# Reading an Antibody Interface on a HicB-like Antitoxin Protein

The surface this antibody covers runs from a set of strands, across short loops, to a helical face where acidic residues flank hydrophobic ones. It belongs to a HicB-like antitoxin domain-containing protein from bacterial candidate phyla.

Target sequence: MKINFTAVIKKEGRWYVAECIETGVTTQGKTVASAKKNLCEAMSLYLEDLPKNKVEKLRNQKSFVQPLNVEYA

Starting antibody Fv: VH: QVQLQQPGTELVNPGASLKMSCKTSGYKFSVLWMHWVKQTPGQGLEWIGAIQFKEGLTSYSQKFKGKATLTTDTSSSTAYMQLSSLTSEDSAVYYCARLNTTPRSYWGQGTSVTVSS VL: QIVLTQSPSSLAVSVGEKVTLSCKSSQSLLSTISNRNRLAWYQQKSGRSPKLLLHWASERASGVPDRFTGSGSGTDFTLTISSVKAEDLAVYYCQQEYYPTPTFGGGTKLEIK

Structure prediction before any mutation:
């Protein structure tokens, strides 16, 4: 079963930190790719621990990420 | 079911090293952190450090750098903490725990370490 | 470093009374990414390991009775026990979950008269 989630990944010191916007689940990796992969695995474990009604609420959430071009003086 | 099993009591001599175990069941180590926490009688909980198996990431409290060393053995599903150069100040209960990633946490029963003088 | 300050350090109440415990953080625990407050509350009974009561400030862990509620955001957090029972005798800790380097408050000891 597949559910779409949104990850934010930032470099923090010596590693990358990936956080799921919709849940707050967070993990780390030495690269962006490994941080994302680790977050996918952590999210799978998190979802297994949730009641079905909470999983369904997460499935119905929508998040949008857009580049924002801003001119300033 | 996730279970974290720790030895109950360790009696050790000053100056020695102690390697204590945290055997896990029902828990995949690959992406989740195992945390270690010290509790001295009459004091609160003090974070020592954490280890993530998949990428070998470790993080230590500054106070415990050089005192504690965290390792794992994936084949036995066991996390280890080694304390070096023990003194009476190291006498405490030490917990392993899974924190910070789910609406559940799992704690071992704690290892009571007594450093005899 | 994030410092958590709990108050009171101890209190004694009668069964059935409402109890309010405070945890204040030296910096905001609100994630601007997920809008979660990264604070947990634990109950520790004598001789036992800590037990998670609340996650992300206000979400009850599985099996935690409804009388335990959490509130607050940012730096100021509250654990409320709406009607204390004898089995609630414990020390209560808050713990920040902001980074993989958590810290704990000093605890509040709850005694039953």

Heavy-chain residues carry the prefix H:, light-chain residues L:, and target residues no prefix. Numbering runs sequentially along each chain. Every structure and binding change described here is a computational prediction, not an experimental observation. Each design is made from, and compared with, the best one so far, called the parent.

## Design 1

What happens on changing H: glutamate 55 to leucine in CDR-H2?

Predicted affinity is far lower. The glutamate lies against Gly29 and Lys30 and hydrogen-bonds to Ser34, Asn38 and the Lys30 backbone. The mutant cannot be placed reliably, probably because leucine's side chain offers nothing to these polar partners.

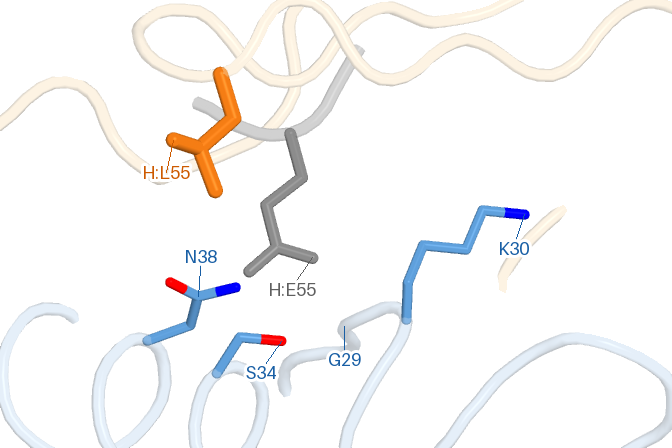
H: glutamate 55 to leucine near Lys30, Ser34 and Asn38, with the old side chain gray, the new one orange and target residues blue. In every panel, a dashed line is a polar contact in that particular model; the discussion ignores those that don't recur across predictions.

## Design 2

How does H: threonine 101 to serine fare alongside L: arginine 36 to tyrosine?

Predicted affinity is about the same, so the parent stays. In CDR-H3, serine only grazes the target, as threonine does. In CDR-L1, tyrosine trades a hydrogen bond to the Thr23 backbone for one to the Glu22 backbone and rests on Thr23 and Gly24.

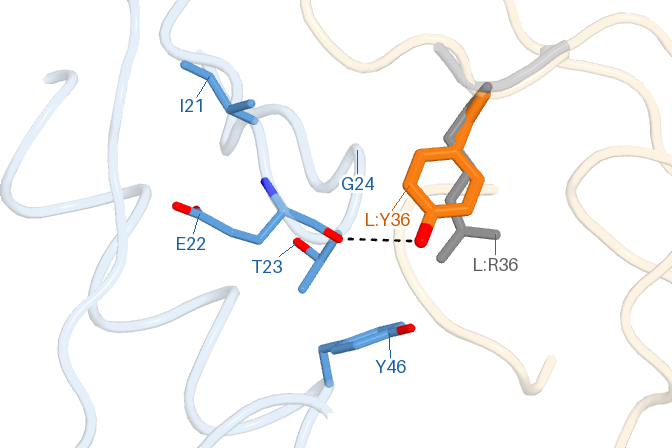
L: arginine 36 to tyrosine beside Glu22, Thr23 and Gly24.

## Design 3

What about H: threonine 102 to glycine with L: arginine 38 to tyrosine?

The design is far inferior by the score, and its binding mode is uncertain. In the parent, H:Thr102 touches Tyr46, while L:Arg38 forms a salt bridge with Glu19 and a hydrogen bond to Thr26. Losing that charge pair is a plausible cause, though neither mutation is tested alone.

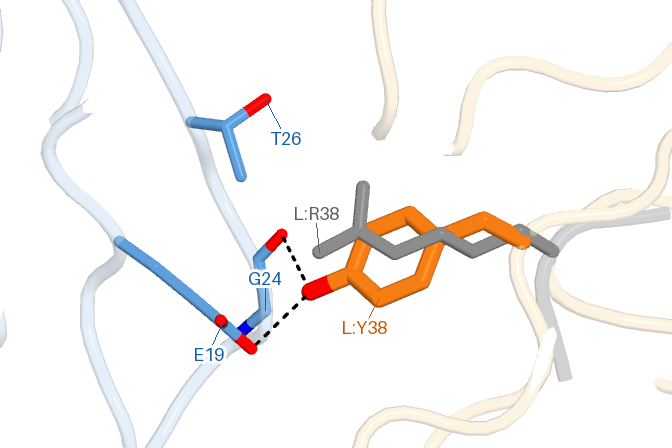
L: arginine 38 to tyrosine near Glu19, Gly24 and Thr26.

## Design 4

Within CDR-L1, what follows from L: serine 31 to tyrosine and L: isoleucine 33 to leucine?

Predicted affinity is lower, and no dependable complex emerges. The parent's serine hydrogen-bonds to Glu19, and its isoleucine fits against Val8, Glu19 and Ile21. A bulky ring or different branching may disturb that fit.

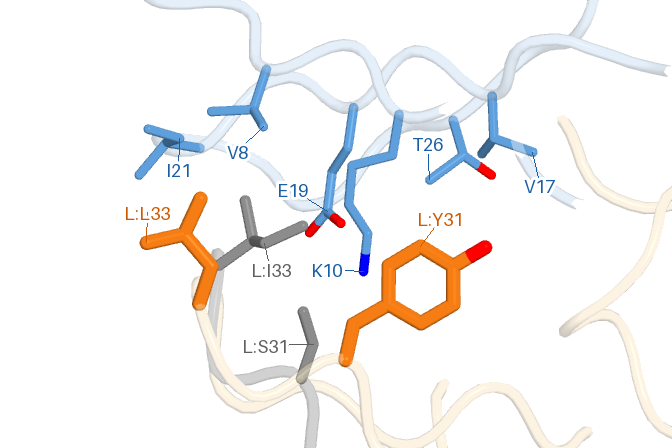
L: serine 31 to tyrosine and L: isoleucine 33 to leucine near Val8, Glu19 and Ile21.

## Design 5

What comes of pairing H: threonine 101 to phenylalanine with L: tyrosine 99 to histidine?

Predicted affinity is higher, making this the new parent. Where threonine skims Val25 and Thr26, phenylalanine settles against Val25, Ala42 and Tyr46. In CDR-L3, histidine gives up the tyrosine's contact with Glu12. Covering a hydrophobic patch with a ring is the likelier explanation, but the pairing leaves the credit open.

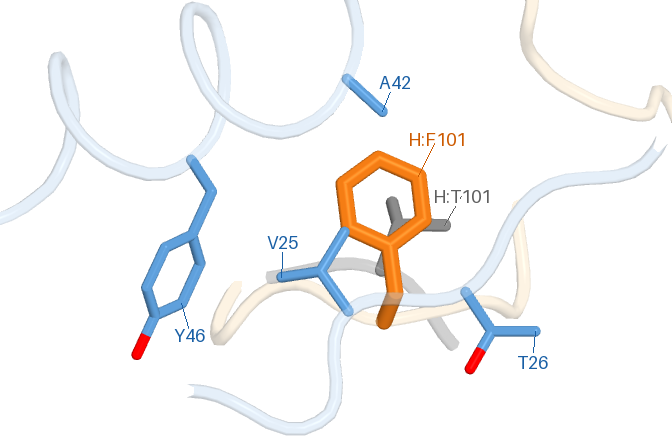
H: threonine 101 to phenylalanine among Val25, Ala42 and Tyr46.

## Design 6

Where do L: serine 34 to isoleucine and L: tryptophan 56 to leucine lead?

They give far lower predicted affinity and no trustworthy placement. The serine hydrogen-bonds to Glu19 and touches Ile21, while the CDR-L2 tryptophan spreads over Thr23, Gly24, Val25 and Tyr46. Losing either the hydroxyl or the broad ring could be costly.

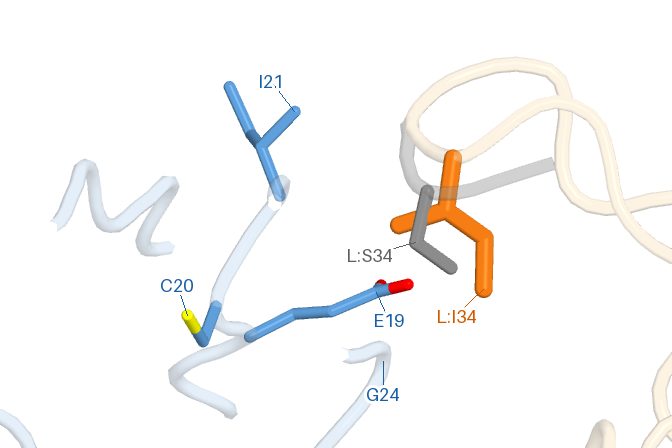
L: serine 34 to isoleucine beside Glu19 and Ile21.

## Design 7

How does the interface respond to H: arginine 104 to tyrosine?

By the score, the mutant is far inferior. This CDR-H3 arginine lies against Asp49, its salt-bridge partner in the starting design. Neutral tyrosine presumably forfeits that attraction, although the new complex is too uncertain to inspect.

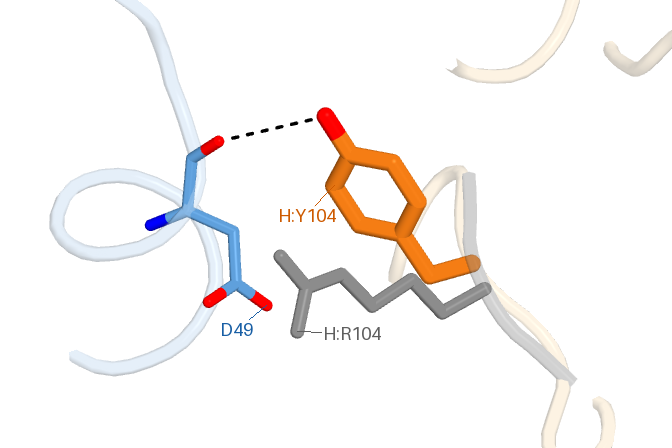
H: arginine 104 to tyrosine near Asp49.

## Design 8

What is the effect of H: tryptophan 33 to serine plus L: serine 34 to histidine?

Predicted affinity is much lower, with no settled binding mode. The CDR-H1 tryptophan contacts Trp15 and hydrogen-bonds to Gln28, a reach that serine cannot match. Histidine may also crowd the site where L:Ser34 meets Glu19 and Ile21.

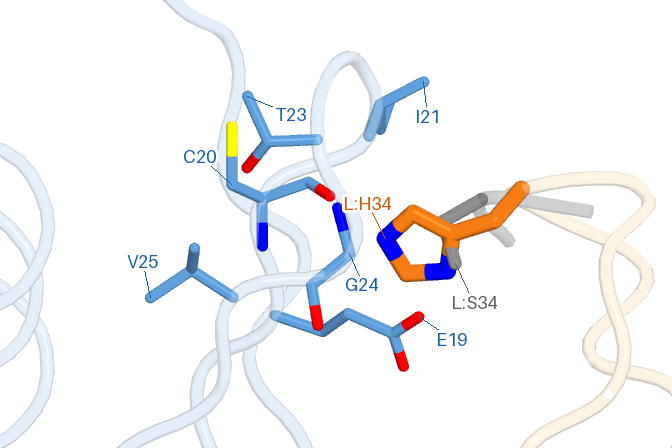
L: serine 34 to histidine near Glu19 and Ile21, with the variant laid onto the parent's pose.

## Design 9

Does changing H: serine 59 to glycine make a difference?

It does, and predicted affinity is lower. Serine merely brushes Arg14 and Trp15, and glycine makes no lasting contact. Elsewhere, H:Val31 loses Ala42, H:Glu55 its bond to Asn38, and H:Leu57 its packing on Gln28. Glycine's flexibility may loosen CDR-H2 and its surroundings.

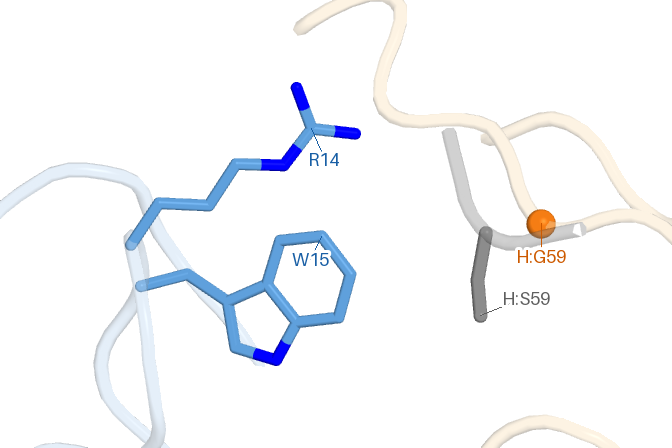
H: serine 59 to glycine beside Arg14 and Trp15.

## Design 10

What results from H: proline 103 to glycine with L: arginine 36 to lysine?

This design is superior by the score and becomes the parent. Glycine drops proline's contact with Tyr46, and lysine loses arginine's hydrogen bond to the Thr23 backbone. A close approach between the like charges of H:Lys54 and Lys37 also disappears. That may help, but the contacts do not clearly explain the gain.

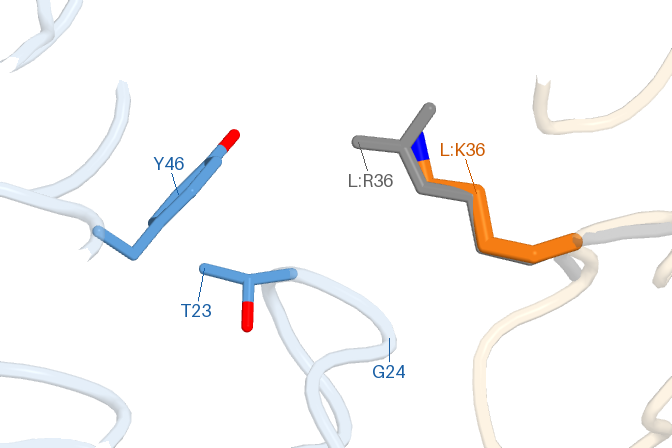
L: arginine 36 to lysine near Thr23, Gly24 and Tyr46.

## Design 11

In CDR-H2, what does H: threonine 58 to isoleucine do?

Predicted affinity is higher, and the mutation is carried forward. Threonine's backbone hydrogen-bonds to Arg14, whereas isoleucine only skirts Arg14 and Trp15. These contacts leave the improvement unexplained.

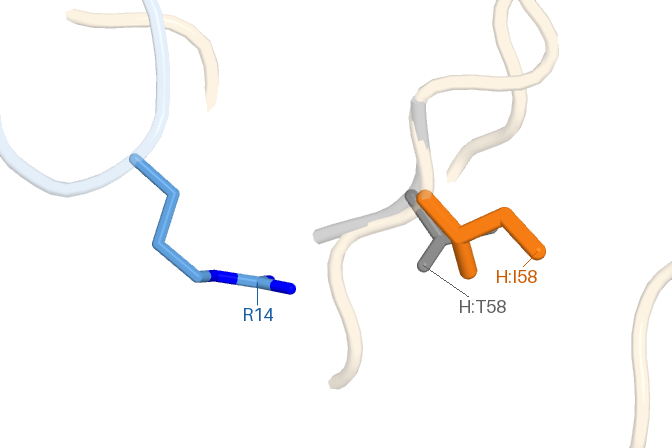
H: threonine 58 to isoleucine beside Arg14.

## Design 12

In CDR-H1, how does H: leucine 32 to tyrosine compare?

It is inferior by the score. Tyrosine presses against Leu45, which leucine scarcely reaches, and other contacts appear too. However, H:Phe101 loses Val25 and L:Arg38 loses its hydrogen bond to Thr26. The larger ring may gain its contact by shifting more useful ones.

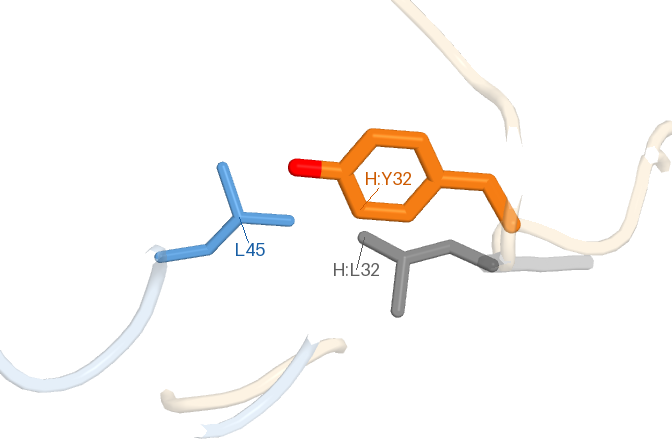
H: leucine 32 to tyrosine next to Leu45.

## Design 13

What if the mutations are H: leucine 57 to isoleucine and H: isoleucine 58 to aspartate?

Predicted affinity is far lower. H:Ile57 keeps Trp15, Gly29 and Lys30 but loses Gln28, while H:Asp58 forms no salt bridge with nearby Arg14. H:Trp33 also parts from Trp15, and L:Arg38 loses its bond to Thr26. Either the new branching or the new charge could unsettle the fit over the strands.

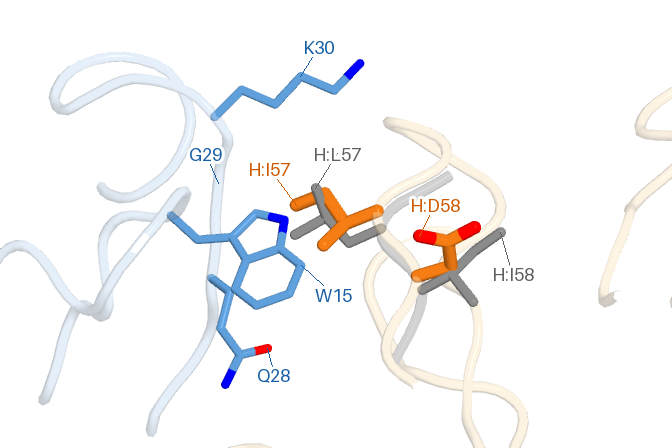
H: leucine 57 to isoleucine and H: isoleucine 58 to aspartate near Trp15, Gln28 and Lys30.

## Design 14

On its own, what does L: serine 34 to leucine bring?

The result is lower predicted affinity. Leucine cannot keep serine's hydrogen bond to Glu19 and lies instead on Glu22, Thr23 and Gly24. L:Ser31 loses its own bond to Glu19, and L:Ile33 leaves Val8 and Glu19. CDR-L1 appears to slip, and new heavy-chain hydrogen bonds do not compensate.

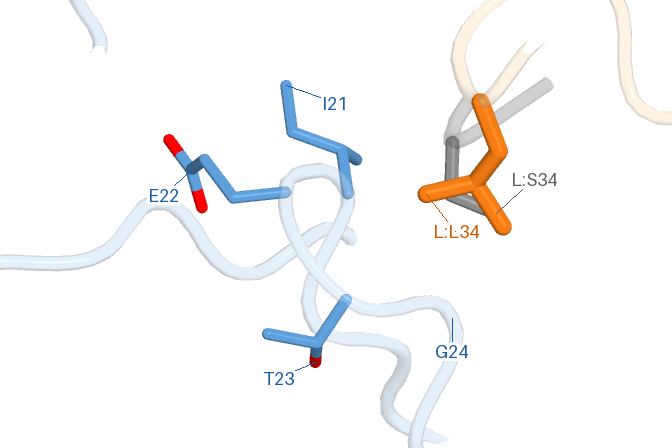
L: serine 34 to leucine near Glu22, Thr23 and Gly24, with the parent laid onto the new pose.

## Design 15

How do H: lysine 28 to arginine and H: threonine 102 to glycine play out together?

Predicted affinity is higher, and both enter the parent. Lysine has no stable partner, but arginine reaches from CDR-H1 to form a salt bridge with Glu48. Glycine retains only a faint touch on Tyr46. The bridge plausibly helps, though its effect is not isolated. Tolerance of this glycine also points suspicion in design 3 toward the loss of L:Arg38, albeit in a different parent.

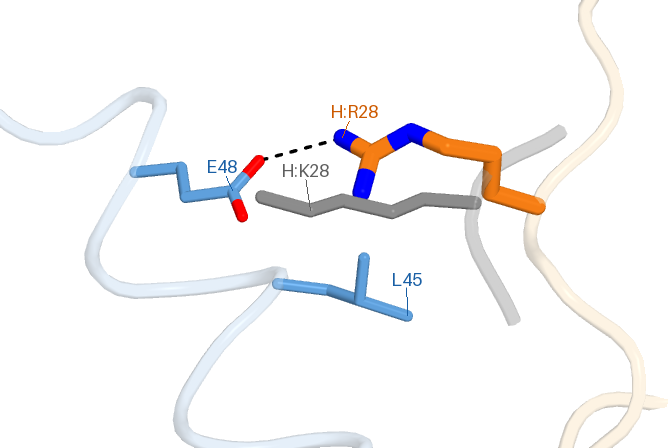
H: lysine 28 to arginine near Leu45 and Glu48.

## Design 16

What happens with H: arginine 28 to tyrosine and L: serine 31 to asparagine?

The pair is far inferior by the score. Asparagine preserves the hydrogen bond to Glu19, but tyrosine loses the Glu48 salt bridge and finds no replacement. This fits a role for the bridge, although light-chain contacts with Thr26, Tyr46 and Trp15 also vanish.

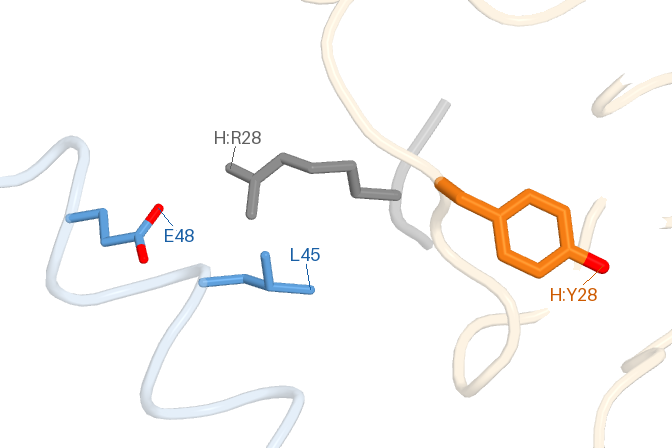
H: arginine 28 to tyrosine near Leu45 and Glu48.

## Design 17

What should we expect from H: leucine 57 to methionine with L: lysine 36 to valine?

Predicted affinity is essentially unchanged, and the parent is retained. Flexible methionine covers Trp15, Gln28 and Lys30 as leucine does, and adds Gly29. Valine, like lysine, hardly engages Thr23 and Gly24. L:Arg38 loses its bond to Thr26 here too, so that loss alone seems a poor explanation for earlier declines.

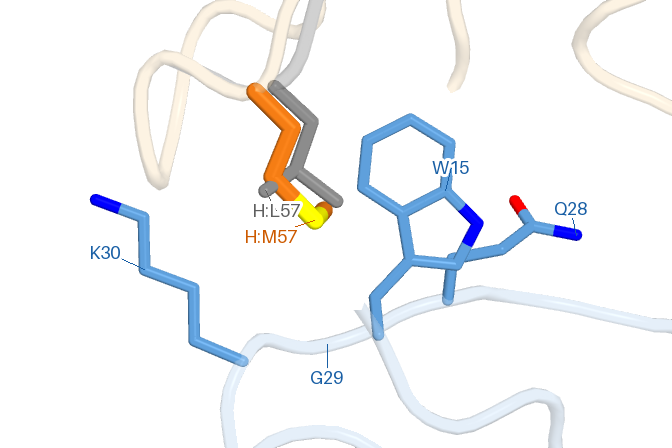
H: leucine 57 to methionine among Trp15, Gln28, Gly29 and Lys30.

## Design 18

How does L: isoleucine 33 to tryptophan combine with L: arginine 38 to histidine?

Predicted affinity is lower. Tryptophan keeps Val8 and Ile21 but loses Glu19. Histidine, shorter and mostly neutral, replaces neither arginine's salt bridge with Glu19 nor its bond to Thr26. Both mutations withdraw from Glu19, which may account for the decline.

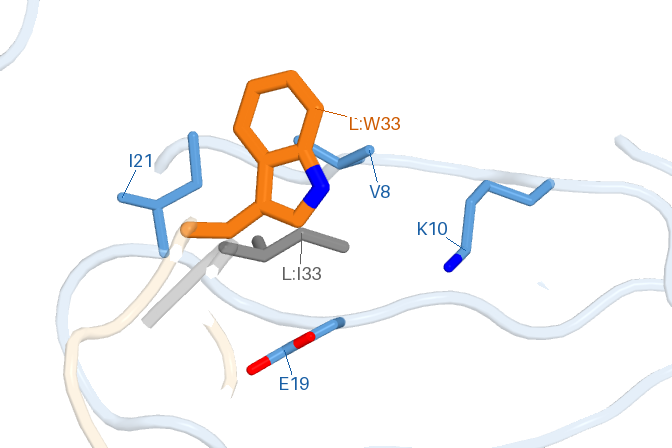
L: isoleucine 33 to tryptophan near Val8, Glu19 and Ile21.

## What the target wants

Design 15 is the best overall, with far higher predicted affinity than the start. It gathers the mutations of designs 5, 10, 11 and 15: H:Arg28, H:Ile58, H:Phe101, H:Gly102, H:Gly103, L:Lys36 and L:His99.

Final sequence: VH: QVQLQQPGTELVNPGASLKMSCKTSGYRFSVLWMHWVKQTPGQGLEWIGAIQFKEGLISYSQKFKGKATLTTDTSSSTAYMQLSSLTSEDSAVYYCARLNFGGRSYWGQGTSVTVSS VL: QIVLTQSPSSLAVSVGEKVTLSCKSSQSLLSTISNKNRLAWYQQKSGRSPKLLLHWASERASGVPDRFTGSGSGTDFTLTISSVKAEDLAVYYCQQEYHPTPTFGGGTKLEIK

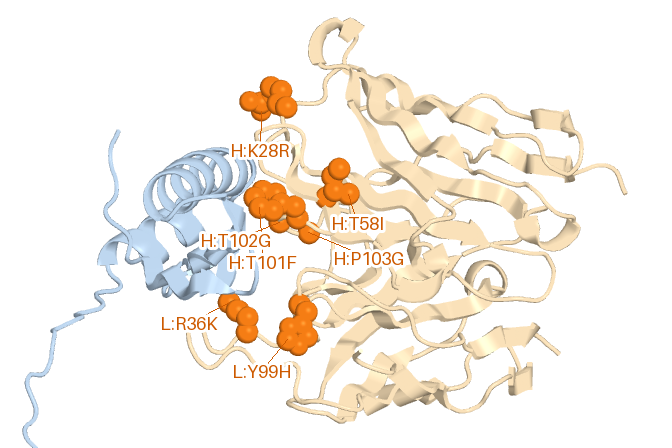
The whole final complex, with the target pale blue, the binder pale orange and side chains that differ from the start as orange spheres.

On the helical face, the predictions favor a hydrophobic ring flanked by positive charges. H:Phe101 covers Val25, Ala42, Leu45 and Tyr46, while H:Arg28, H:Lys54 and H:Arg104 pair with Glu48, Glu41 and Asp49, respectively. The support for H:Phe101 and H:Arg28 comes from paired mutations.

Over the strands and loops, they favor keeping broad aromatics at H:Trp33 and L:Trp56, leucine or methionine at H:57, and the hydrogen bonds of H:Glu55. Glu19 appears best served by the charge of L:Arg38 and the small hydroxyl side chains of L:Ser31 and L:Ser34, with aliphatic L:Ile33 alongside. At the margins, isoleucine is preferred at H:58, and L:36 accepts varied side chains.

The predictions argue against replacing those charged or hydrogen-bonding residues with hydrophobic or aromatic ones, against tyrosine at H:32, and against glycine at H:59, even though CDR-H3 accommodates glycines. They favor judging any new contact by what happens to the rest of the interface.